# Tuning a minibinder against GcvA

GcvA is a bacterial transcriptional regulator, and the sequence used here may cover just one of its domains. The binding site combined the exposed edge of a β-strand with neighbouring helices and loops.

Target sequence: MLRRQLYSLNGLQSFEAVARHLSFQKAAEELDVTSTAVSHQIKKLEKELGLLLFRRRPRPLTLTPAGELLFPRVQKSLDVLDNAILELRQINNPTELTVSVLNVFASKWLVPRLNDFQRRHPDIDVRLQTSNTVVDLQARTVDIAIRYGQGNYSGLEVHHLIQDQFTPVCSPKLFAYKQNSITPKEISQHTLIHFDWLNYGSEAPSWKNWLAKAELSEINADKGLKFDDENLAIQAAIAGQGIALCSSIHVQDDVKMGFLIQPFDITLPGFIYSVVYLKNHPKKAFILQFVSWLKEQTYI

Starting 79-residue minibinder: RRRLLREWRSPNREARLTIDRSGTARIDYYKRNPGGKLRRVFRVDFNLSSSRRSSEDREALARLFFRELARSIEAEERE

In silico complex, binder last:
Amino acid sequence: MLRRQLYSLNGLQSFEAVARHLSFQKAAEELDVTSTAVSHQIKKLEKELGLLLFRRRPRPLTLTPAGELLFPRVQKSLDVLDNAILELRQINNPTELTVSVLNVFASKWLVPRLNDFQRRHPDIDVRLQTSNTVVDLQARTVDIAIRYGQGNYSGLEVHHLIQDQFTPVCSPKLFAYKQNSITPKEISQHTLIHFDWLNYGSEAPSWKNWLAKAELSEINADKGLKFDDENLAIQAAIAGQGIALCSSIHVQDDVKMGFLIQPFDITLPGFIYSVVYLKNHPKKAFILQFVSWLKEQTYI
Amino acid sequence: RRRLLREWRSPNREARLTIDRSGTARIDYYKRNPGGKLRRVFRVDFNLSSSRRSSEDREALARLFFRELARSIEAEERE
Repeated sequence: MLRRQLYSLNGLQSFEAVARHLSFQKAAEELDVTSTAVSHQIKKLEKELGLLLFRRRPRPLTLTPAGELLFPRVQKSLDVLDNAILELRQINNPTELTVSVLNVFASKWLVPRLNDFQRRHPDIDVRLQTSNTVVDLQARTVDIAIRYGQGNYSGLEVHHLIQDQFTPVCSPKLFAYKQNSITPKEISQHTLIHFDWLNYGSEAPSWKNWLAKAELSEINADKGLKFDDENLAIQAAIAGQGIALCSSIHVQDDVKMGFLIQPFDITLPGFIYSVVYLKNHPKKAFILQFVSWLKEQTYI
Repeated sequence: RRRLLREWRSPNREARLTIDRSGTARIDYYKRNPGGKLRRVFRVDFNLSSSRRSSEDREALARLFFRELARSIEAEERE
């Protein structure tokens, strides 16, 4: 096997910085060297490659086609090296971020995605503490909370993540023999699955509210299977035991995988997931990396 | 004391599900550093206590939560 041809890392680092700034002076300032030193590194790299990477004239400075091909690849490669070095530096001194969240959001949405966060941010250890009660941030037992409510939190930093809604879901098996479209009236042929929103009282979505919106108030909304947690209600729906009225956010992966369907178009408004933390938090830079990642997972 | 309910292992990753007497279920996820030492990457504490919830129900919920994590780890390992 032939050995890999090794080029100067200083040259590649200089190239990446100049390409990103489109300025030798700005790249030199970032790298804490002279503009002459940066120019020398670029010329050396261009000589080794046999190709020009920049068009220096006419102004402004631009990348050549070879430079445009090389830039994203060098950038990705340097990011891989940076992440490896950060992992080494974290052996004994990682930053910990303690996050309070609802049980169901943790289990159905956040925990399945945390491995991606760790891969992108190896310098941050995440500790989730789940509770169905509101944690006092002033007690400093957690760094941030992901709250599910009206979205207003006076005196705190607030980042809205997503507006939820509630939708009926069930196993595809409940309607497997139907050849025509499913209508809301057909819900009377199936068991309703209920669960408690213990801290939301009368504002919690209910089958009574859903049936009223569907103009089916004659159907008894109080009968059916009753669970004390949405996770159990979701499992019962997957098992084909009835139709559950669930958060669209909490069931989205089960619907995508085909374990659940949404047989009706009628939904109820849900609450808003928001990230909240104390103003001027000492870990703000790390918190914002987590918030940015959360938004990426919920938007786009 | 914490009681072990489930464990998942691969050469470079480990996950453990434990539960204590208060009904707090804990998932610890570890990744092995280049030096061979396991480092906890994240921890999830699920408060499952409730006047309406039996010990069996708490353990069933805890196992459900762990299954969601295990599927995510297994998908990543296949890359």

All structures and binding outcomes described here were computed predictions, and none was measured.

In the starting model, the binder's fourth strand paired with the backbone of the target's Val126, Leu128 and Thr130. The binder's helix lay against two target patches, one around Ser107, Lys108 and Val111, the other around Asn231, Leu232 and Gln235. Each mutant was made from the best design so far, called the parent, and compared with it.

## Packing along the strand and helix

V44A with L64Q pushed predicted binding sharply downward, and the parent stayed. The binder's Val44 had rested against the target's Val111 and Leu128, and its Leu64 against the target's Asn231 and Gln235. The mutant could not be placed reliably, so its contacts were unknown. Shrinking one hydrophobic side chain and making another polar plausibly weakened both surfaces.

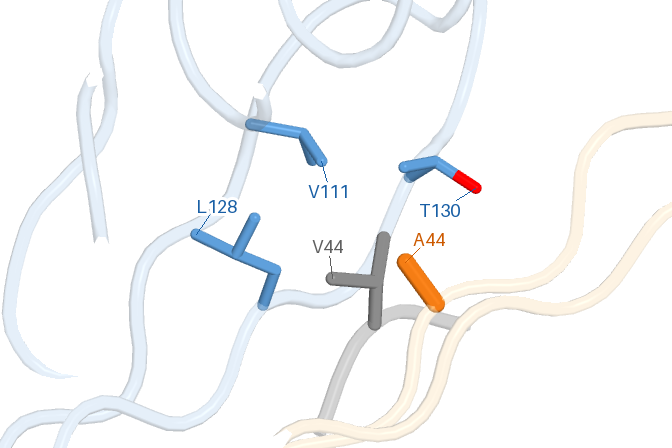
The V44A substitution, with the old side chain in gray, the new one in orange, and the target's Val111, Leu128 and Thr130 in blue. Throughout, dashed lines are the polar contacts of just the one model drawn; only those that persist from model to model count as bonds in the text.

The substitution pair R52Q and L69F underperformed the parent in the prediction and was dropped. In the parent, Arg52 formed a salt bridge with the target's Asp196, and Leu69 touched the target's Val111. Again, no dependable binding arrangement emerged. Glutamine lacks the charge for that bridge, and a rigid phenyl ring may have fitted poorly where leucine sat.

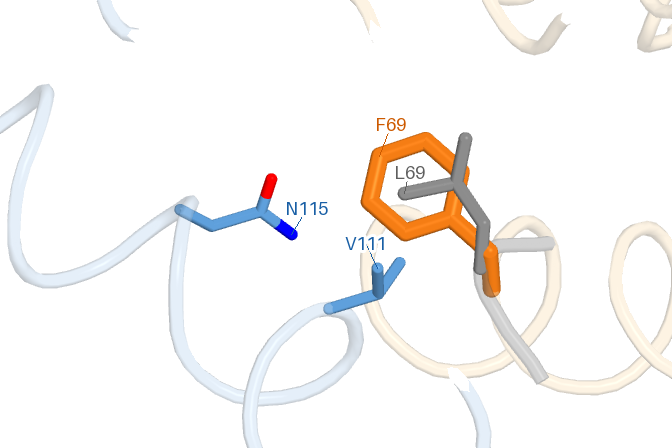
L69F beside the target's Val111 and Asn115.

The F42L and R67S variant kept about the same predicted affinity and was not adopted. Leu42 on the binder's strand met the target's Leu114 and Val126, as phenylalanine had, while Ser67 on its helix gave up arginine's hydrogen bond to the target's Gln235. Apparently a smaller hydrophobic residue could serve at position 42, and that hydrogen bond was dispensable.

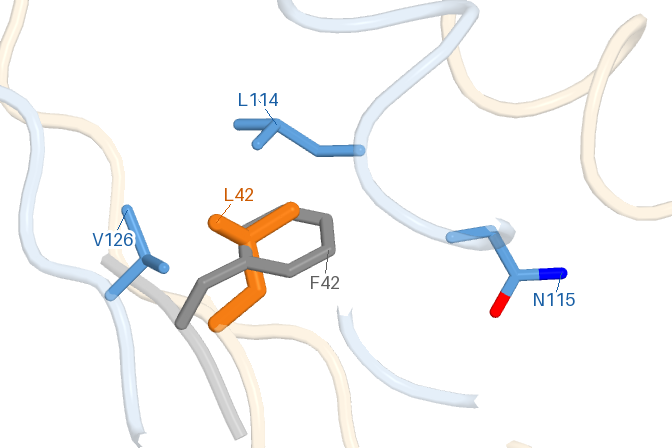
F42L with the target's Leu114, Asn115 and Val126.

## The paired strand and its adjoining loop

The mutant carrying F46Y and S50E looked like an improvement in the model and became the parent. The binder's Tyr46 kept phenylalanine's packing against the target's Ala106, Ser107 and Thr130. In the binder's loop, Ser50 had only grazed the target's Asp228, whereas Glu50 lay against the target's Ser131 and Asn132, hydrogen bonding to the former and to the backbone of the latter.

Elsewhere, the binder's Phe42 gained contact with the target's Val111, while its Arg52 salt bridge and backbone hydrogen bonds from its Val41 and Asn47 were lost. Glutamate's longer reach offered a plausible reason for the gain, although neither substitution was tested alone.

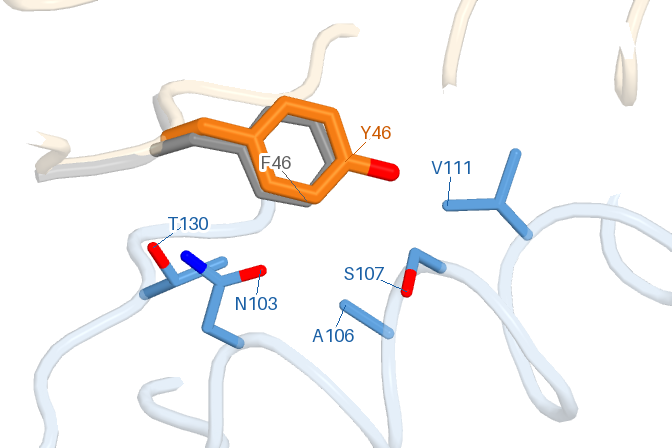
F46Y among the target's Asn103, Ala106, Ser107, Val111 and Thr130.

R43K with L64W yielded a binder predicted to grip the target far less firmly than the parent, and it was discarded. Like arginine, the binder's Lys43 paired with the backbone of the target's Val126 and Leu128 and lay against its positively charged Arg127. The binder's Trp64 touched the target's Gln235, as leucine had. A possibly repulsive approach appeared between the binder's Glu68 and the target's Asp254, but the contacts did not explain so large a loss.

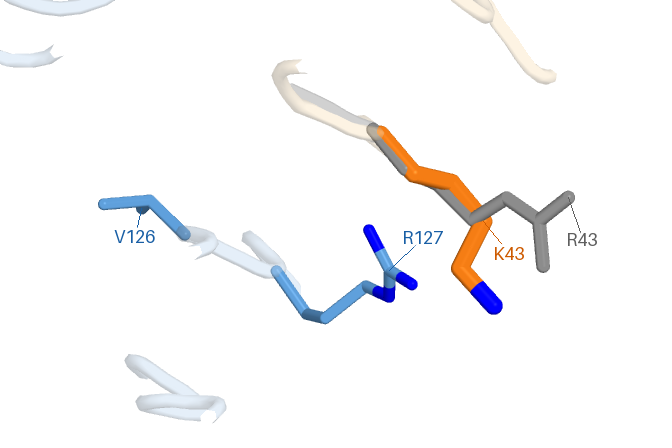
R43K next to the target's Val126 and Arg127.

Against the target, the R26L and D45L form was computed to perform far worse than the parent, which was retained. Replacing the binder's Arg26 removed a like charge near the target's Arg127, but replacing its Asp45 removed a salt bridge to that same residue. Leu45 kept the binder's strand pairing and leaned on the target's Gln129. Losing the salt bridge may have cost more than relieving the repulsion returned.

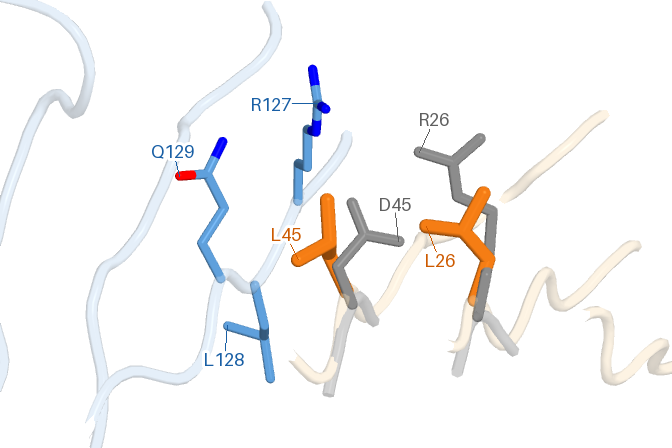
D45L and R26L near the target's Arg127, Leu128 and Gln129.

## The helix face

F65L with S72N moved predicted binding upward, and both were carried forward. The binder's Phe65 had packed against the target's Ser107 and Asn231, whereas Leu65 only brushed these and Asn103. The binder's Asn72, like serine before it, scarcely reached the target's Pro112.

The binder's Arg53 gained packing on the target's Asp228, while its Tyr29 and Phe42 lost packing on the target's Asn115 and Val126, respectively. These contacts gave no clear reason for the improvement, though a smaller side chain might have let the helix settle more comfortably.

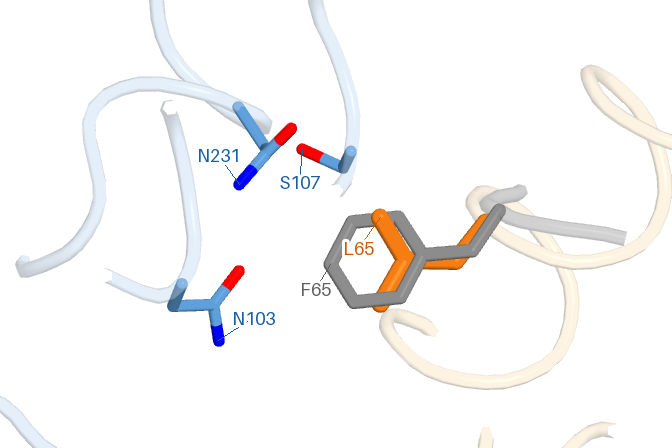
F65L facing the target's Asn103, Ser107 and Asn231.

## Side chains across the binder's sheet

The substitution pair D45E and Y46F fell far short of the parent in the prediction and was rejected. The binder's Glu45 preserved the backbone bonds to the target's Leu128 and Thr130, and its Phe46 touched the target's Ser107 and Thr130 as tyrosine had. The contacts left the drop unexplained. Aspartate's shorter length, tyrosine's hydroxyl group, or both may have mattered, even though the changes were chemically conservative.

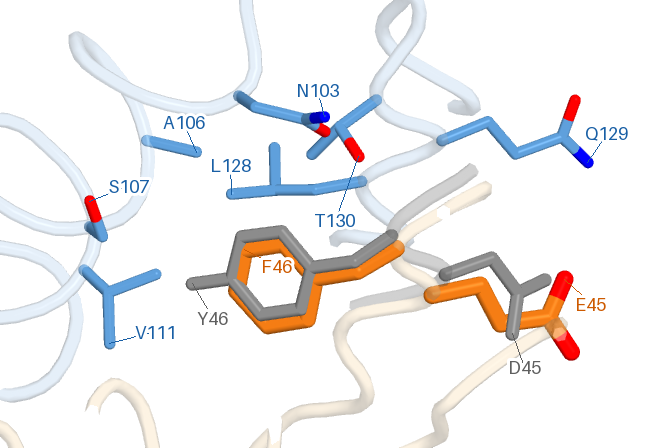
D45E and Y46F with target residues including Ser107, Leu128, Gln129 and Thr130.

The K31L and N47Y variant lost predicted affinity, leaving the parent in place. Lys31, on the binder's third strand, had hydrogen bonded to the target's Asn115, which Leu31 hardly touched. The binder's Asn47 had made a backbone hydrogen bond to the target's Thr130, whereas Tyr47 rested on the target's Gln129. The new packing may have been a poor exchange for those polar bonds.

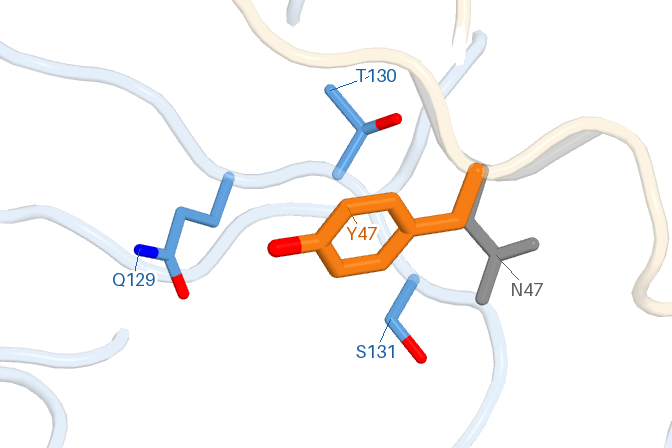
N47Y alongside the target's Gln129, Thr130 and Ser131.

The Y29K and R43K mutant looked like a large step backward in the model and was set aside. The parent's Tyr29 had only skimmed the target's Asn115, while its Arg43 sat in the paired strand against the target's Arg127. With no trustworthy pose for the mutant, new contacts could not be read. R43K had now appeared in two large losses, which cast suspicion on it without isolating it.

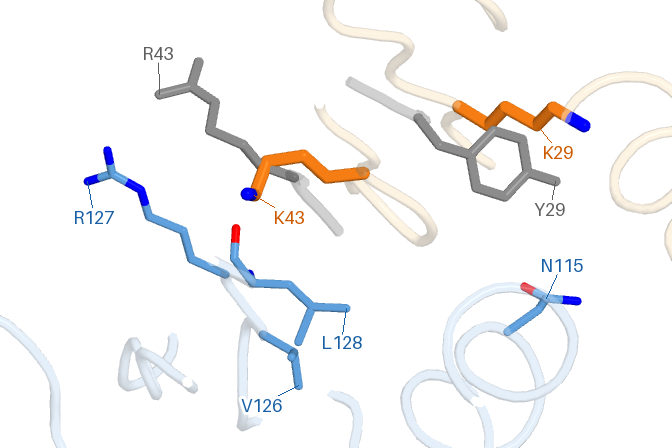
R43K and Y29K, laid onto the parent's pose, with the target's Asn115, Val126, Arg127 and Leu128.

R39W with R43F produced a binder expected to hold the target less firmly than the parent, so neither was kept. The binder's Trp39 packed against the target's Ile91, replacing arginine's glancing contacts with the target's Pro94, Gln118 and Pro122. The binder's Phe43 still lay on the target's Arg127, now without a like charge, and kept the backbone pairing with Leu128 but lost that with Val126. A less complete strand pairing may have contributed.

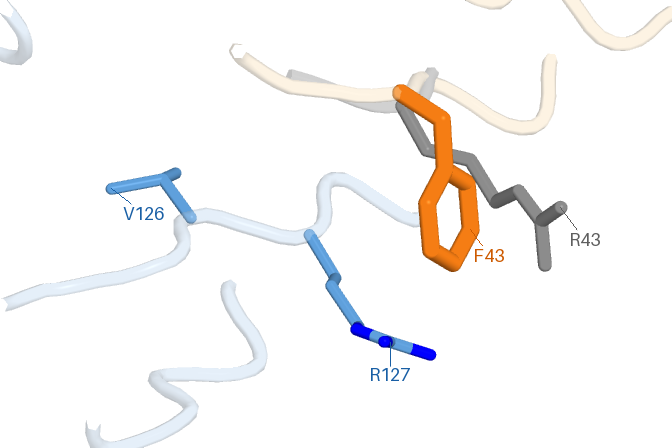
R43F beside the target's Val126 and Arg127.

Against GcvA, the K31V and R43E form was predicted to fare far worse than the parent and was also dropped. The binder's Glu43 kept the backbone pairing and turned the like-charge contact with the target's Arg127 into a salt bridge. Its Val31, however, lost lysine's hydrogen bond to the target's Asn115. That loss, or some advantage of arginine that the contacts did not reveal, may have outweighed the attractive new charge pair.

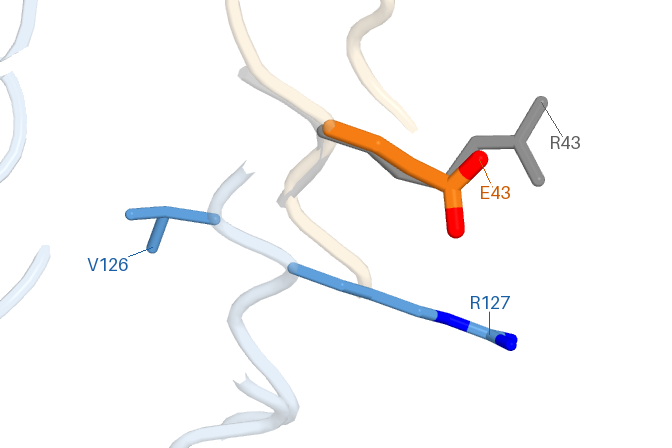
R43E with the target's Val126 and Arg127.

## The helix's C-terminal half

E68W with A70V pushed modelled binding upward, giving a new parent. The binder's Glu68 had formed a salt bridge with the target's Lys108. Trp68 instead spread across the target's Lys108, Asn231, Ile234 and Gln235, and hydrogen bonded to Gln235. The binder's Asn72 also settled against the target's Pro112.

Tryptophan suits such mixed surfaces because its broad ring covers nonpolar atoms while its NH donates a hydrogen bond. Binder position 70 made no lasting target contact before or after, but an indirect contribution from valine could not be excluded.

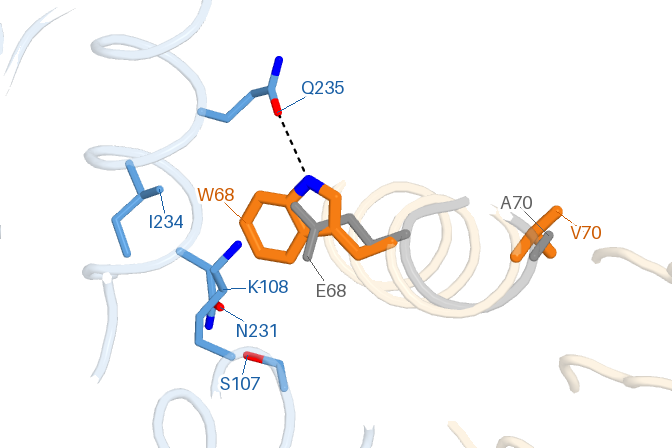
E68W and A70V with the target's Ser107, Lys108, Asn231, Ile234 and Gln235.

The substitution pair R71Q and E77D roughly matched the parent in predicted binding, and the parent was kept. Gln71 lost the faint contact that the binder's Arg71 had made with the target's Phe259, and binder position 77 had no steady partner with either side chain. Both positions probably lay too far toward the margin for these changes to matter.

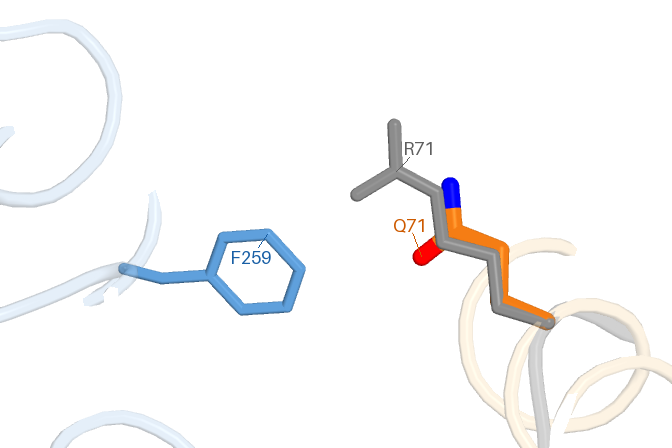
R71Q near the target's Phe259.

## What the GcvA site favored

The best design carried F46Y, S50E, F65L, E68W, A70V and S72N. It was predicted to bind far better than the starting design, and its interface was modelled with confidence.

Final sequence: RRRLLREWRSPNREARLTIDRSGTARIDYYKRNPGGKLRRVFRVDYNLSESRRSSEDREALARLLFRWLVRNIEAEERE

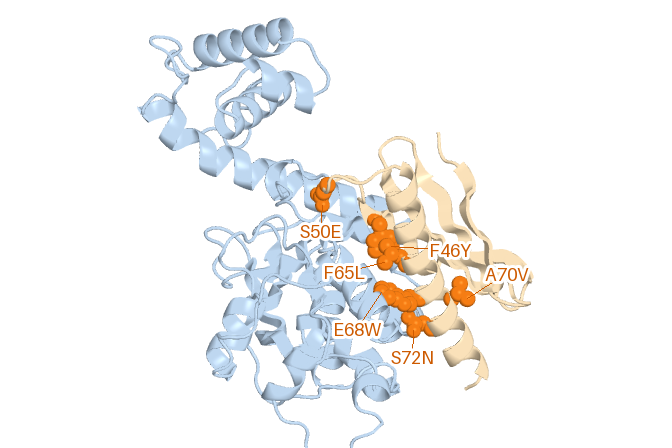
The whole final complex, with the target in pale blue, the binder in pale orange, and side chains that differ from the start as orange spheres.

The predictions favored a binder strand whose backbone, at positions 43 to 47, bonded to the target's Val126, Leu128 and Thr130. Hydrophobic binder side chains supported it: phenylalanine or leucine at 42, valine at 44 and an aromatic ring at 46, tyrosine in the best design. Around this core, the binder's Asp45 paired with the target's Arg127, its Glu50 reached the target's Ser131 and Asn132, and its Lys31 bonded to the target's Asn115. The binder's Arg40 and Arg53 met acidic target residues but were never varied.

On the binder's helix, the favored combination was leucine at 61, 64 and 65 and tryptophan at 68, covering the target's patch from Asn231 to Gln235. Binder positions 67, 71 and 77 tolerated the polar replacements tried.

The predictions disfavored mutants that replaced the binder's Lys31, Arg43, Asp45 or Leu64, even when the change looked conservative or improved the charge match. Because substitutions always came in pairs, these are best treated as positions to preserve until single substitutions can separate their effects.